# Changing a nanobody against a Capnocytophaga TonB-dependent receptor

The starting design is a 115-residue nanobody that sits against a helix, a strand and the C-terminal tail of its target, a TonB-dependent receptor from Capnocytophaga (possibly just one domain of it).

Target sequence: MKNLIFTLLATFFTIISYAQLKDPNGNLISHYPKFDKCKDVTEEEAALCFKTQLNKFINRHFIYPKKAKEKGLQGKAIVSFCINAQGKVEIINVSATDKIFEENARRLIEKLPQLIPAEENGTPTPIMFAYPINYTLGNNF

Starting nanobody: QLQLVESGGGLVQAGGSMRLSCAASRNVNLYIMGWHRQAPGKQRELVAKIENGEIYYADSVKGRFTISRDNTKNTVYLQMNSLKVEDTAVYYCAAKQSKTSPIYWGQGTQVTVSS

Computed backbone of the complex, before any changes:
């Protein structure tokens, strides 16, 4: 019984630790909005479910900018955005190594659907994210 | 963070079969998982990948290679059949969280196909 409890706690802690995202000040986010597919998960699972669905969203919608690909241009962007109290995405700021990536990153995050807003003490609350996007050319991987 | 360890490589005669394994330190279901290879003097190329249940194969291996995974063992496999001398390469397991995330690489396993 004690070994099962330790195993379950270690597993949950590891999953939470690797799934957590950061706000623009570098702080770990403790309250997550939810994609529809995450509506029934526990608060313990909320960060992992959110990151999983966000990664799937990125994979479906991300397209490397054609001109950057043709030039072999690589770089980074950081999108600071909010999921507001109505669950809608609002872009706060985009910082990128090139304007091509700034526009690509902005348009990608703006496609996020309306989410179930995060709650703090039962009240819908806006949550801010700092989301990094790497522009690395690979062989279809 | 994520650690990937390939195994199963070695020497095999042309026409033979071999199965590679990639053990991951985390749940492989959370990642885009792939196999790449690098022949001497060539650039590393994608051989196969699993992305959210969808599978891709390079044209050069379609019908001969099969990628699969076992989520209970956190392991991804590459079954290689009808091997050709041209399949000789170092094979690398790869993983990433999304198309815009950094790639985690294994150290590679040598596959040598002799005539």
């Amino acid at each position: 019984m004690k070994n099962l409890i330790f195993t379950l706690l270690a597993t949950f802690f590891t999953i939470i630790s690797y799934a957590q995202l950061k706000d623009p000040n570098g702080n770990l986010i403790s309250h997550y909005p939810k994609f529809d597919k995450c509506k029934d998960v526990t608060e313990e699972e909320a960060a992992l479910c959110f990151k999983t669905q966000l990664n799937k969203f990125i994979n479906r919608h991300f397209i490397y900018p054609k001109k950057a690909k043709e030039k072999g241009l690589q770089g980074k962007a950081i999108v600071s955005f909010c999921i507001n109290a109505q669950g809608k995405v609002e872009i706060i700021n985009v910082s990128a190594t090139d304007k091509i990536f700034e526009e690509n990153a902005r348009r990608l995050i703006e496609k996020l659907p309306q989410l179930i807003p995060a709650e703090e003490n039962g009240t819908p609350t806006p949550i801010m994210f700092a989301y990094p996007i790497n522009y690395t050319l690979g062989n279809n991987f | 963070q994520l650690q990937l360890v390939e195994s199963g490589g070695g020497l095999v005669q042309a026409g033979g079969s071999m199965r590679l394994s990639c053990a991951a330190s985390r749940n492989v279901n959370l990642y885009i998982m792939g196999w790449h290879r690098q022949a001497p003097g060539k650039q590393r190329e994608l051989v196969a990948k699993i992305e959210n249940g969808e599978i891709y194969y390079a044209d050069s291996v379609k019908g001969r290679f099969t990628i699969s995974r076992d989520n209970t063992k956190n392991t991804v496999y590459l079954q290689m059949n009808s091997l050709k001398v041209e399949d000789t390469a170092v094979y690398y397991c790869a993983a990433k969280q999304s198309k815009t995330s950094p790639i985690y690489w294994g150290q590679g396993t040598q596959v040598t196909v002799s005539s």

All structures and binding outcomes here are computed predictions, not measurements. Numbering is sequential along each chain and follows no antibody scheme.

In the binder's CDR3 loop, Ser98, Lys99 and Thr100 run along the target from Asn55 to Phe62 and reach the strand at Ile133 and Asn134. Framework residues and all three CDRs gather around Phe141 in the target's tail. Each design below is made from, and compared with, the best so far, called the working design.

## 1. Positions 97 and 103

In CDR3, Gln97 grazes target Tyr18, Lys51, Asn55 and Asn59, while Ile103 rests on target Phe141. Does tyrosine in place of both make a better, worse or equivalent binder?

A far worse one, by prediction. No reliable pose emerges, so contacts cannot explain the loss, and neither change can be singled out.

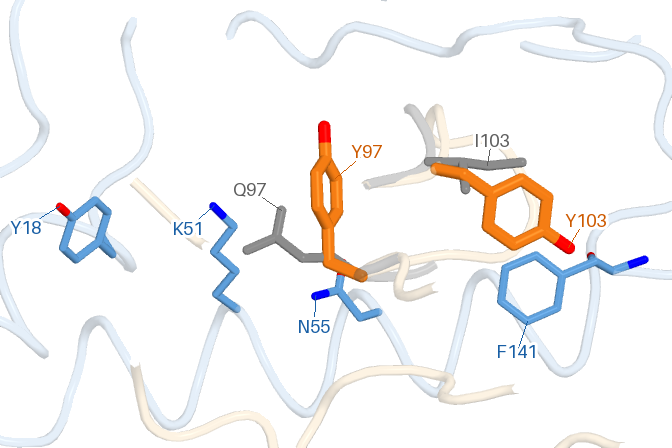
Tyrosines (orange) in place of Gln97 and Ile103 (gray) are laid onto the earlier pose, with target Tyr18, Lys51, Asn55 and Phe141 in blue. These views use one predicted model apiece and draw its polar contacts as dashes; a bond that most other predictions lack is treated as absent in the text.

## 2. Positions 52 and 98

Asn52 in CDR2 brushes target Lys56, and Ser98 in CDR3 lies against target Asn55 and Ile58. Do aspartate in place of Asn52 and threonine in place of Ser98 disrupt association?

Yes, predicted association suffers greatly, and the binder's placement becomes uncertain. The new charge, the added methyl group or both could be responsible.

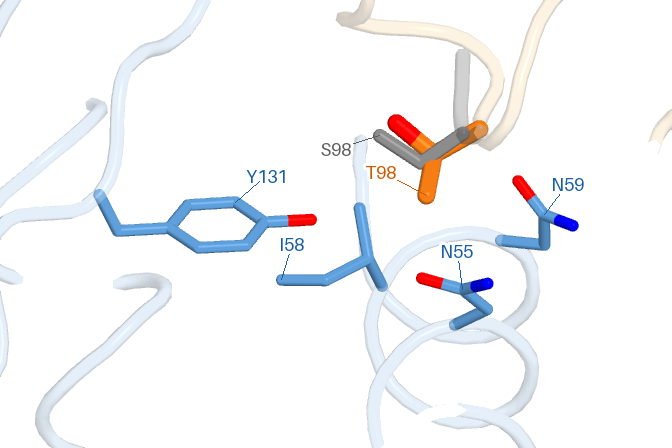
Threonine in place of Ser98 is shown with target Asn55, Ile58, Asn59 and Tyr131.

## 3. Position 51

Glu51 in CDR2 only just reaches target Asn59. What's the binding verdict on serine in its place?

Unfavorable: much weaker predicted binding, without a dependable pose. Serine may be too short to cover this part of the helix.

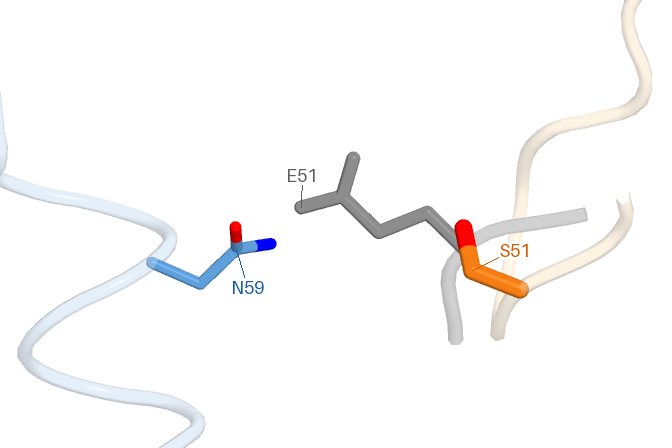
Serine in place of Glu51 appears with target Asn59.

## 4. Position 98

Ser98 in CDR3 meets the target helix at Asn55 and Ile58. Is the binder better, worse or equivalent with tyrosine in its place?

Worse, according to the prediction, and it cannot be placed with confidence. A large ring may not fit so close to the helix.

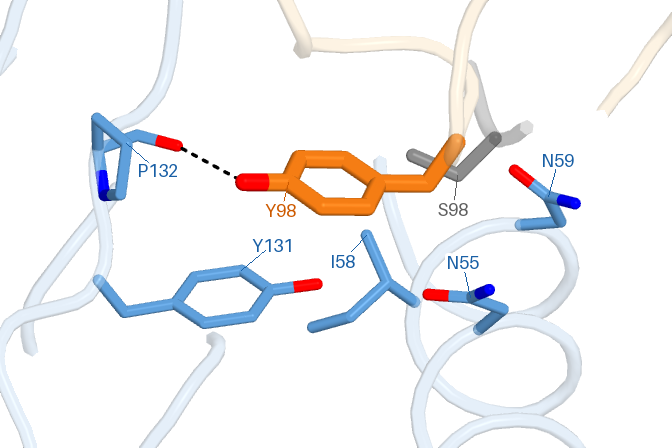
Tyrosine in place of Ser98 is shown with target Asn55, Ile58 and Tyr131.

## 5. Position 51

Does isoleucine in place of Glu51, the CDR2 residue that skims target Asn59, disrupt association?

No, predicted association improves, and this becomes the working design. Binder Ile51 and Ile32 now press against target Asn59, while binder Asn52 hydrogen-bonds to that residue and to the backbone of target Lys56. Binder Gln1 leaves target Tyr18. A branched nonpolar side chain probably seats CDR2 on the helix better than charged glutamate or small serine.

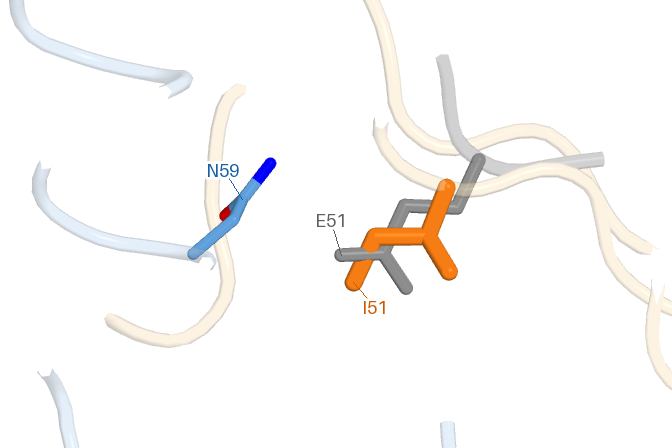
Isoleucine in place of Glu51 appears with target Asn59.

## 6. Positions 34 and 94

Gly34 in CDR1 lightly touches target Phe141, and Ala94 in CDR3 sits against it. What's the verdict on alanine in place of Gly34 with leucine in place of Ala94?

Binding is expected to be much weaker, and no trustworthy pose results. Added bulk may crowd out the target's ring, though either change could be the cause.

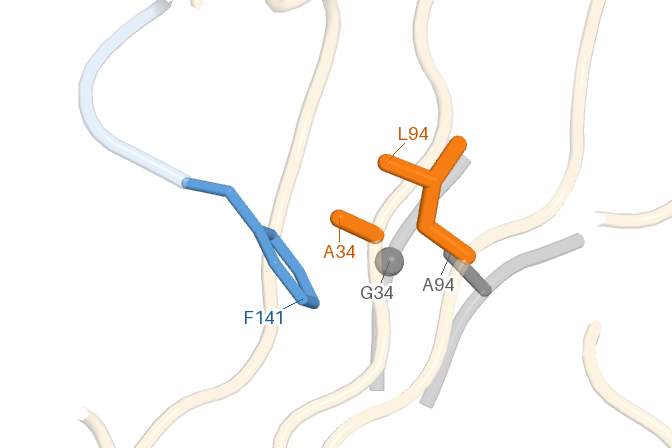
Alanine in place of Gly34 and leucine in place of Ala94 appear with target Phe141.

## 7. Position 30

Leu30 in CDR1 leans on target Leu48. Does arginine in its place leave the binder better, worse or equivalent?

Worse, as modelled. Arg30 hydrogen-bonds to target Thr52 but gives up the leucine contact, and binder Asn52 loses its packing against target Asn59. The new bond apparently does not repay those losses.

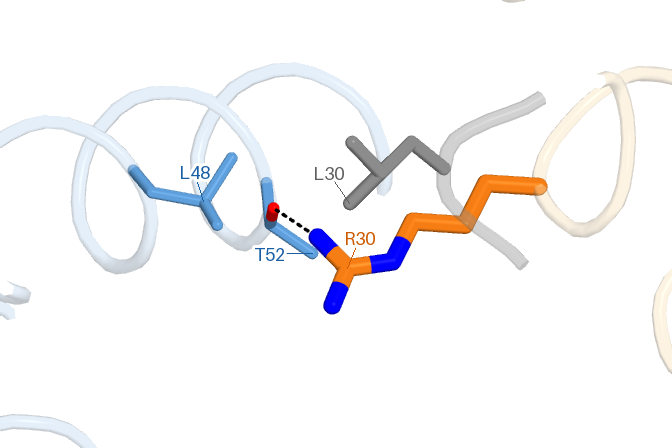
Arginine in place of Leu30 is shown with target Leu48 and Thr52.

## 8. Position 96

Lys96 in CDR3 lies against target Phe141 and hydrogen-bonds to its backbone. Does arginine in its place disrupt association?

No, computed association strengthens, and Arg96 joins Ile51 in the working design. It still packs against Phe141, without the hydrogen bond. Binder His36 now bonds to the backbone of target Asn139, binder Ile103 contacts that same residue, and binder Thr100 bonds to target Tyr131. The benefit may come from these surrounding adjustments.

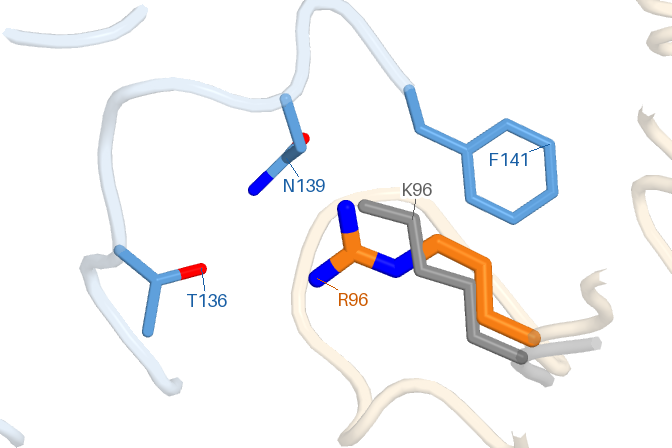
Arginine in place of Lys96 appears with target Thr136, Asn139 and Phe141.

## 9. Position 52

Asn52 in CDR2 now rests on target Lys56 and Asn59, hydrogen-bonding to both. What's the binding verdict on histidine in its place?

Unfavorable: weaker predicted binding. His52 touches Lys56 but makes neither bond. Binder Ile32, His36 and Lys99 also lose contacts, with target Asn59, Asn139 and Phe62 respectively. The ring probably cannot reproduce the amide's bonding geometry.

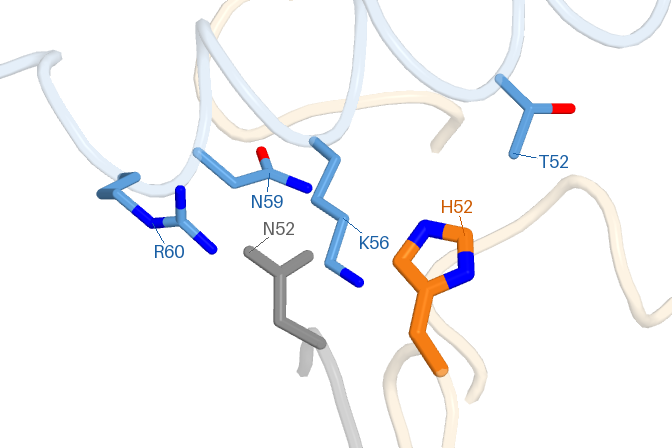
Histidine in place of Asn52 is shown with target Lys56, Asn59 and Arg60.

## 10. Position 94

Ala94 in CDR3 borders target Phe141. Is a binder with arginine in its place better, worse or equivalent?

Far worse in the prediction, with no settled pose. As with the earlier design containing leucine here, a larger side chain may take space that Phe141 needs.

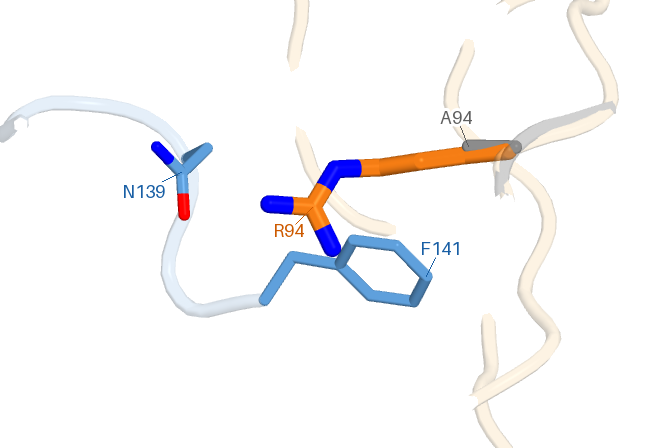
Arginine in place of Ala94 is laid onto the earlier pose beside target Asn139 and Phe141.

## 11. Position 99

Lys99 in CDR3 lies along target Asn59 and Phe62, hydrogen-bonding with Asn59. Does tryptophan in its place disrupt association?

Yes, modelled association is severely disrupted, leaving the new contacts unknown. A rigid indole may be unable to follow the path of the slender, flexible lysine.

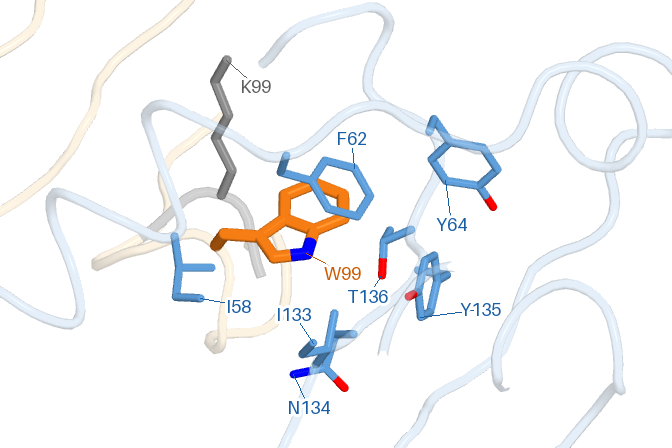
Tryptophan in place of Lys99 appears with target Ile58, Phe62, Tyr64 and Asn134.

## 12. Position 100

Thr100 in CDR3 nestles among target Ile58, Phe62 and Ile133, hydrogen-bonding to target Tyr131 and, through its backbone, to target Asn134. What's the verdict on valine in its place?

Favorable: stronger predicted binding, so Val100 enters the working design. It keeps the packing and backbone bonds, and trades the Tyr131 bond for close contact. Binder Gln97 gains a backbone hydrogen bond to target Asn55. Valine has threonine's shape with a methyl for the hydroxyl, which likely suits this nonpolar patch.

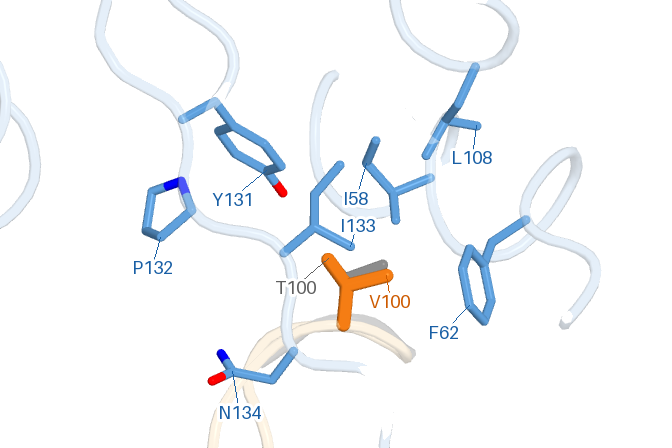
Valine in place of Thr100 is shown with target Ile58, Phe62, Tyr131 and Ile133.

## 13. Positions 98 and 101

In CDR3, Ser98 contacts target Asn55 and Ile58, and Ser101 grazes target Asn134. With proline in place of Ser98 and glycine in place of Ser101, is the binder better, worse or equivalent?

It is predicted to be far worse, and its position is unresolved. Proline restricts a backbone and glycine loosens it, so either could upset the loop's shape.

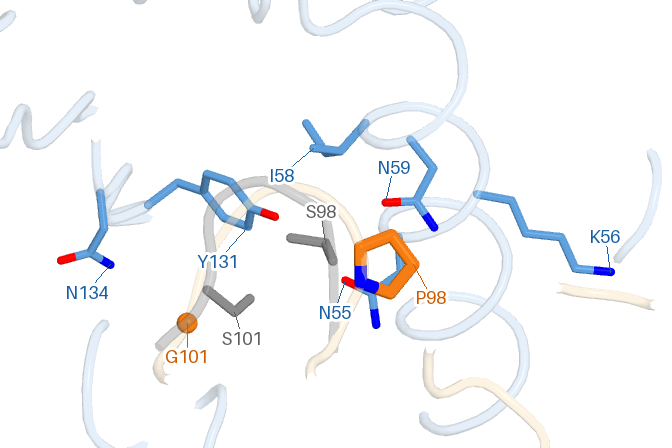
Proline in place of Ser98 and glycine in place of Ser101 are laid onto the earlier pose near target Asn55, Ile58 and Asn134.

## 14. Position 51

Ile51 in CDR2 presses on target Asn59. Does histidine in its place disrupt association?

Yes, predicted association falls sharply. His51 hardly reaches Asn59, and binder Asn52 loses its hydrogen bonds and its packing against target Lys56, although binder Leu46 gains contact with target Phe141. The flat, polar ring seems a poor substitute for isoleucine in seating CDR2.

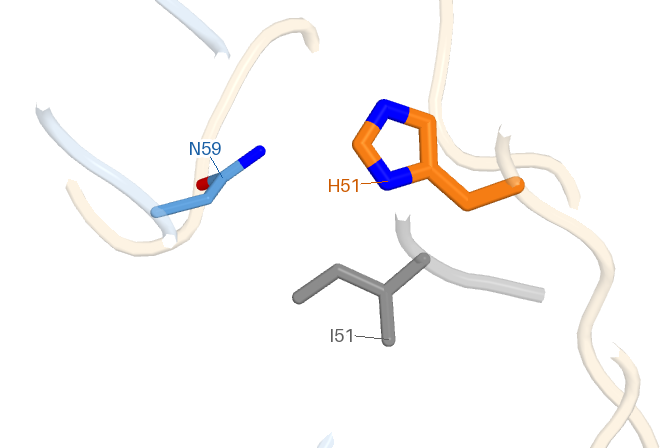
Histidine in place of Ile51 appears with target Asn59.

## 15. Positions 33 and 97

Met33 in CDR1 brushes target Phe141, and the backbone of Gln97 in CDR3 bonds to target Asn55. What's the verdict on glutamine in place of Met33 with glutamate in place of Gln97?

Favorable: binding is computed to be stronger, and the working design takes both. Glu97 exchanges the Asn55 bond for a salt bridge with target Lys51, while Gln33 remains marginal to the interface. The backbone of binder Arg44 bonds to target Asn139, and binder Leu30 leaves target Leu48. The charge pair is a plausible cause, but neither change is tested alone.

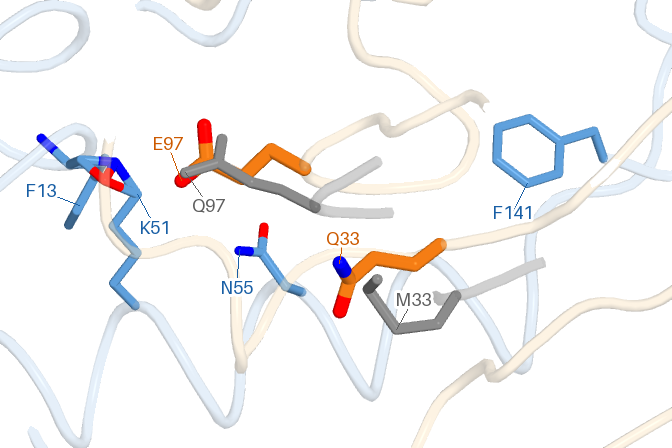
Glutamine in place of Met33 and glutamate in place of Gln97 appear with target Lys51, Asn55 and Phe141.

## 16. Positions 52 and 97

Asn52 in CDR2 hydrogen-bonds to target Lys56 and Asn59, and Glu97 in CDR3 pairs with target Lys51. Does methionine in place of both give a better, worse or equivalent binder?

A far worse one, as predicted. Met52 lies against target Lys56, Asn59 and Arg60 without hydrogen bonds, and Met97 only skims target Asn55 and Asn59. Binder Ile32 leaves Asn59, and contacts around target Asn139 reshuffle. Losing the polar pairings probably outweighs the added packing, though each change's share is unknown.

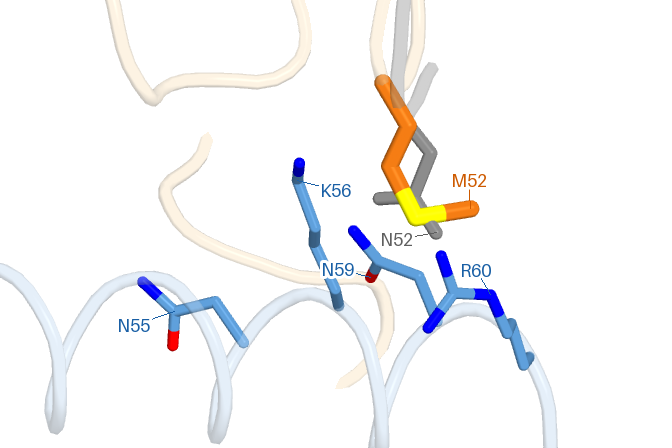
Methionine in place of Asn52 is shown with target Lys56, Asn59 and Arg60.

## The resulting nanobody

Design 15 is the best overall, with far stronger predicted binding than the start and a confidently modelled interface. It carries Gln33, Ile51, Arg96, Glu97 and Val100.

Final sequence: QLQLVESGGGLVQAGGSMRLSCAASRNVNLYIQGWHRQAPGKQRELVAKIINGEIYYADSVKGRFTISRDNTKNTVYLQMNSLKVEDTAVYYCAARESKVSPIYWGQGTQVTVSS

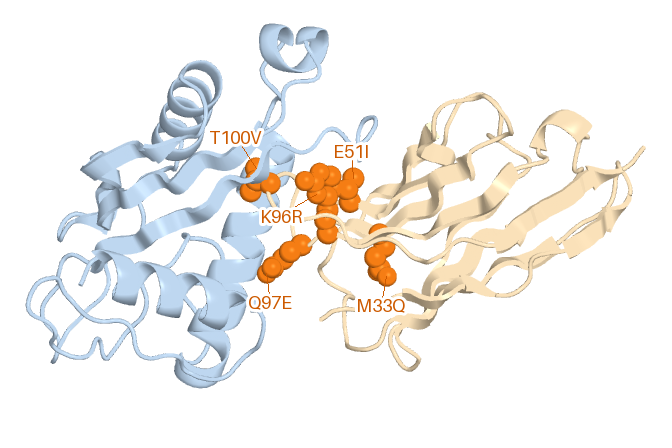
The whole complex shows the target in pale blue and the binder in pale orange, with changed side chains as orange spheres.

## What this target wants

Along the target helix, the predictions favor branched, nonpolar isoleucine at binder position 51, against target Asn59, and a hydrogen-bonding asparagine at 52. An acidic residue at binder position 97 can pair with target Lys51, although its benefit is seen only together with Gln33.

Between helix and strand, they favor compact, nonpolar valine at binder position 100, facing target Ile58, Phe62, Tyr131 and Ile133 while its backbone bonds to Asn134. Beside it, the binder does best with small Ser98 and flexible Lys99.

Around target Phe141, they favor a pocket lined by binder Ile32, His36, Lys49, Arg96 and Ile103, with Ala94 and perhaps Gly34 kept small.

On the binder, the predictions argue against bulk at 94, large aromatic rings at 98 or 99, serine or histidine at 51, arginine at 30, and changes that cost Asn52 its hydrogen bonds.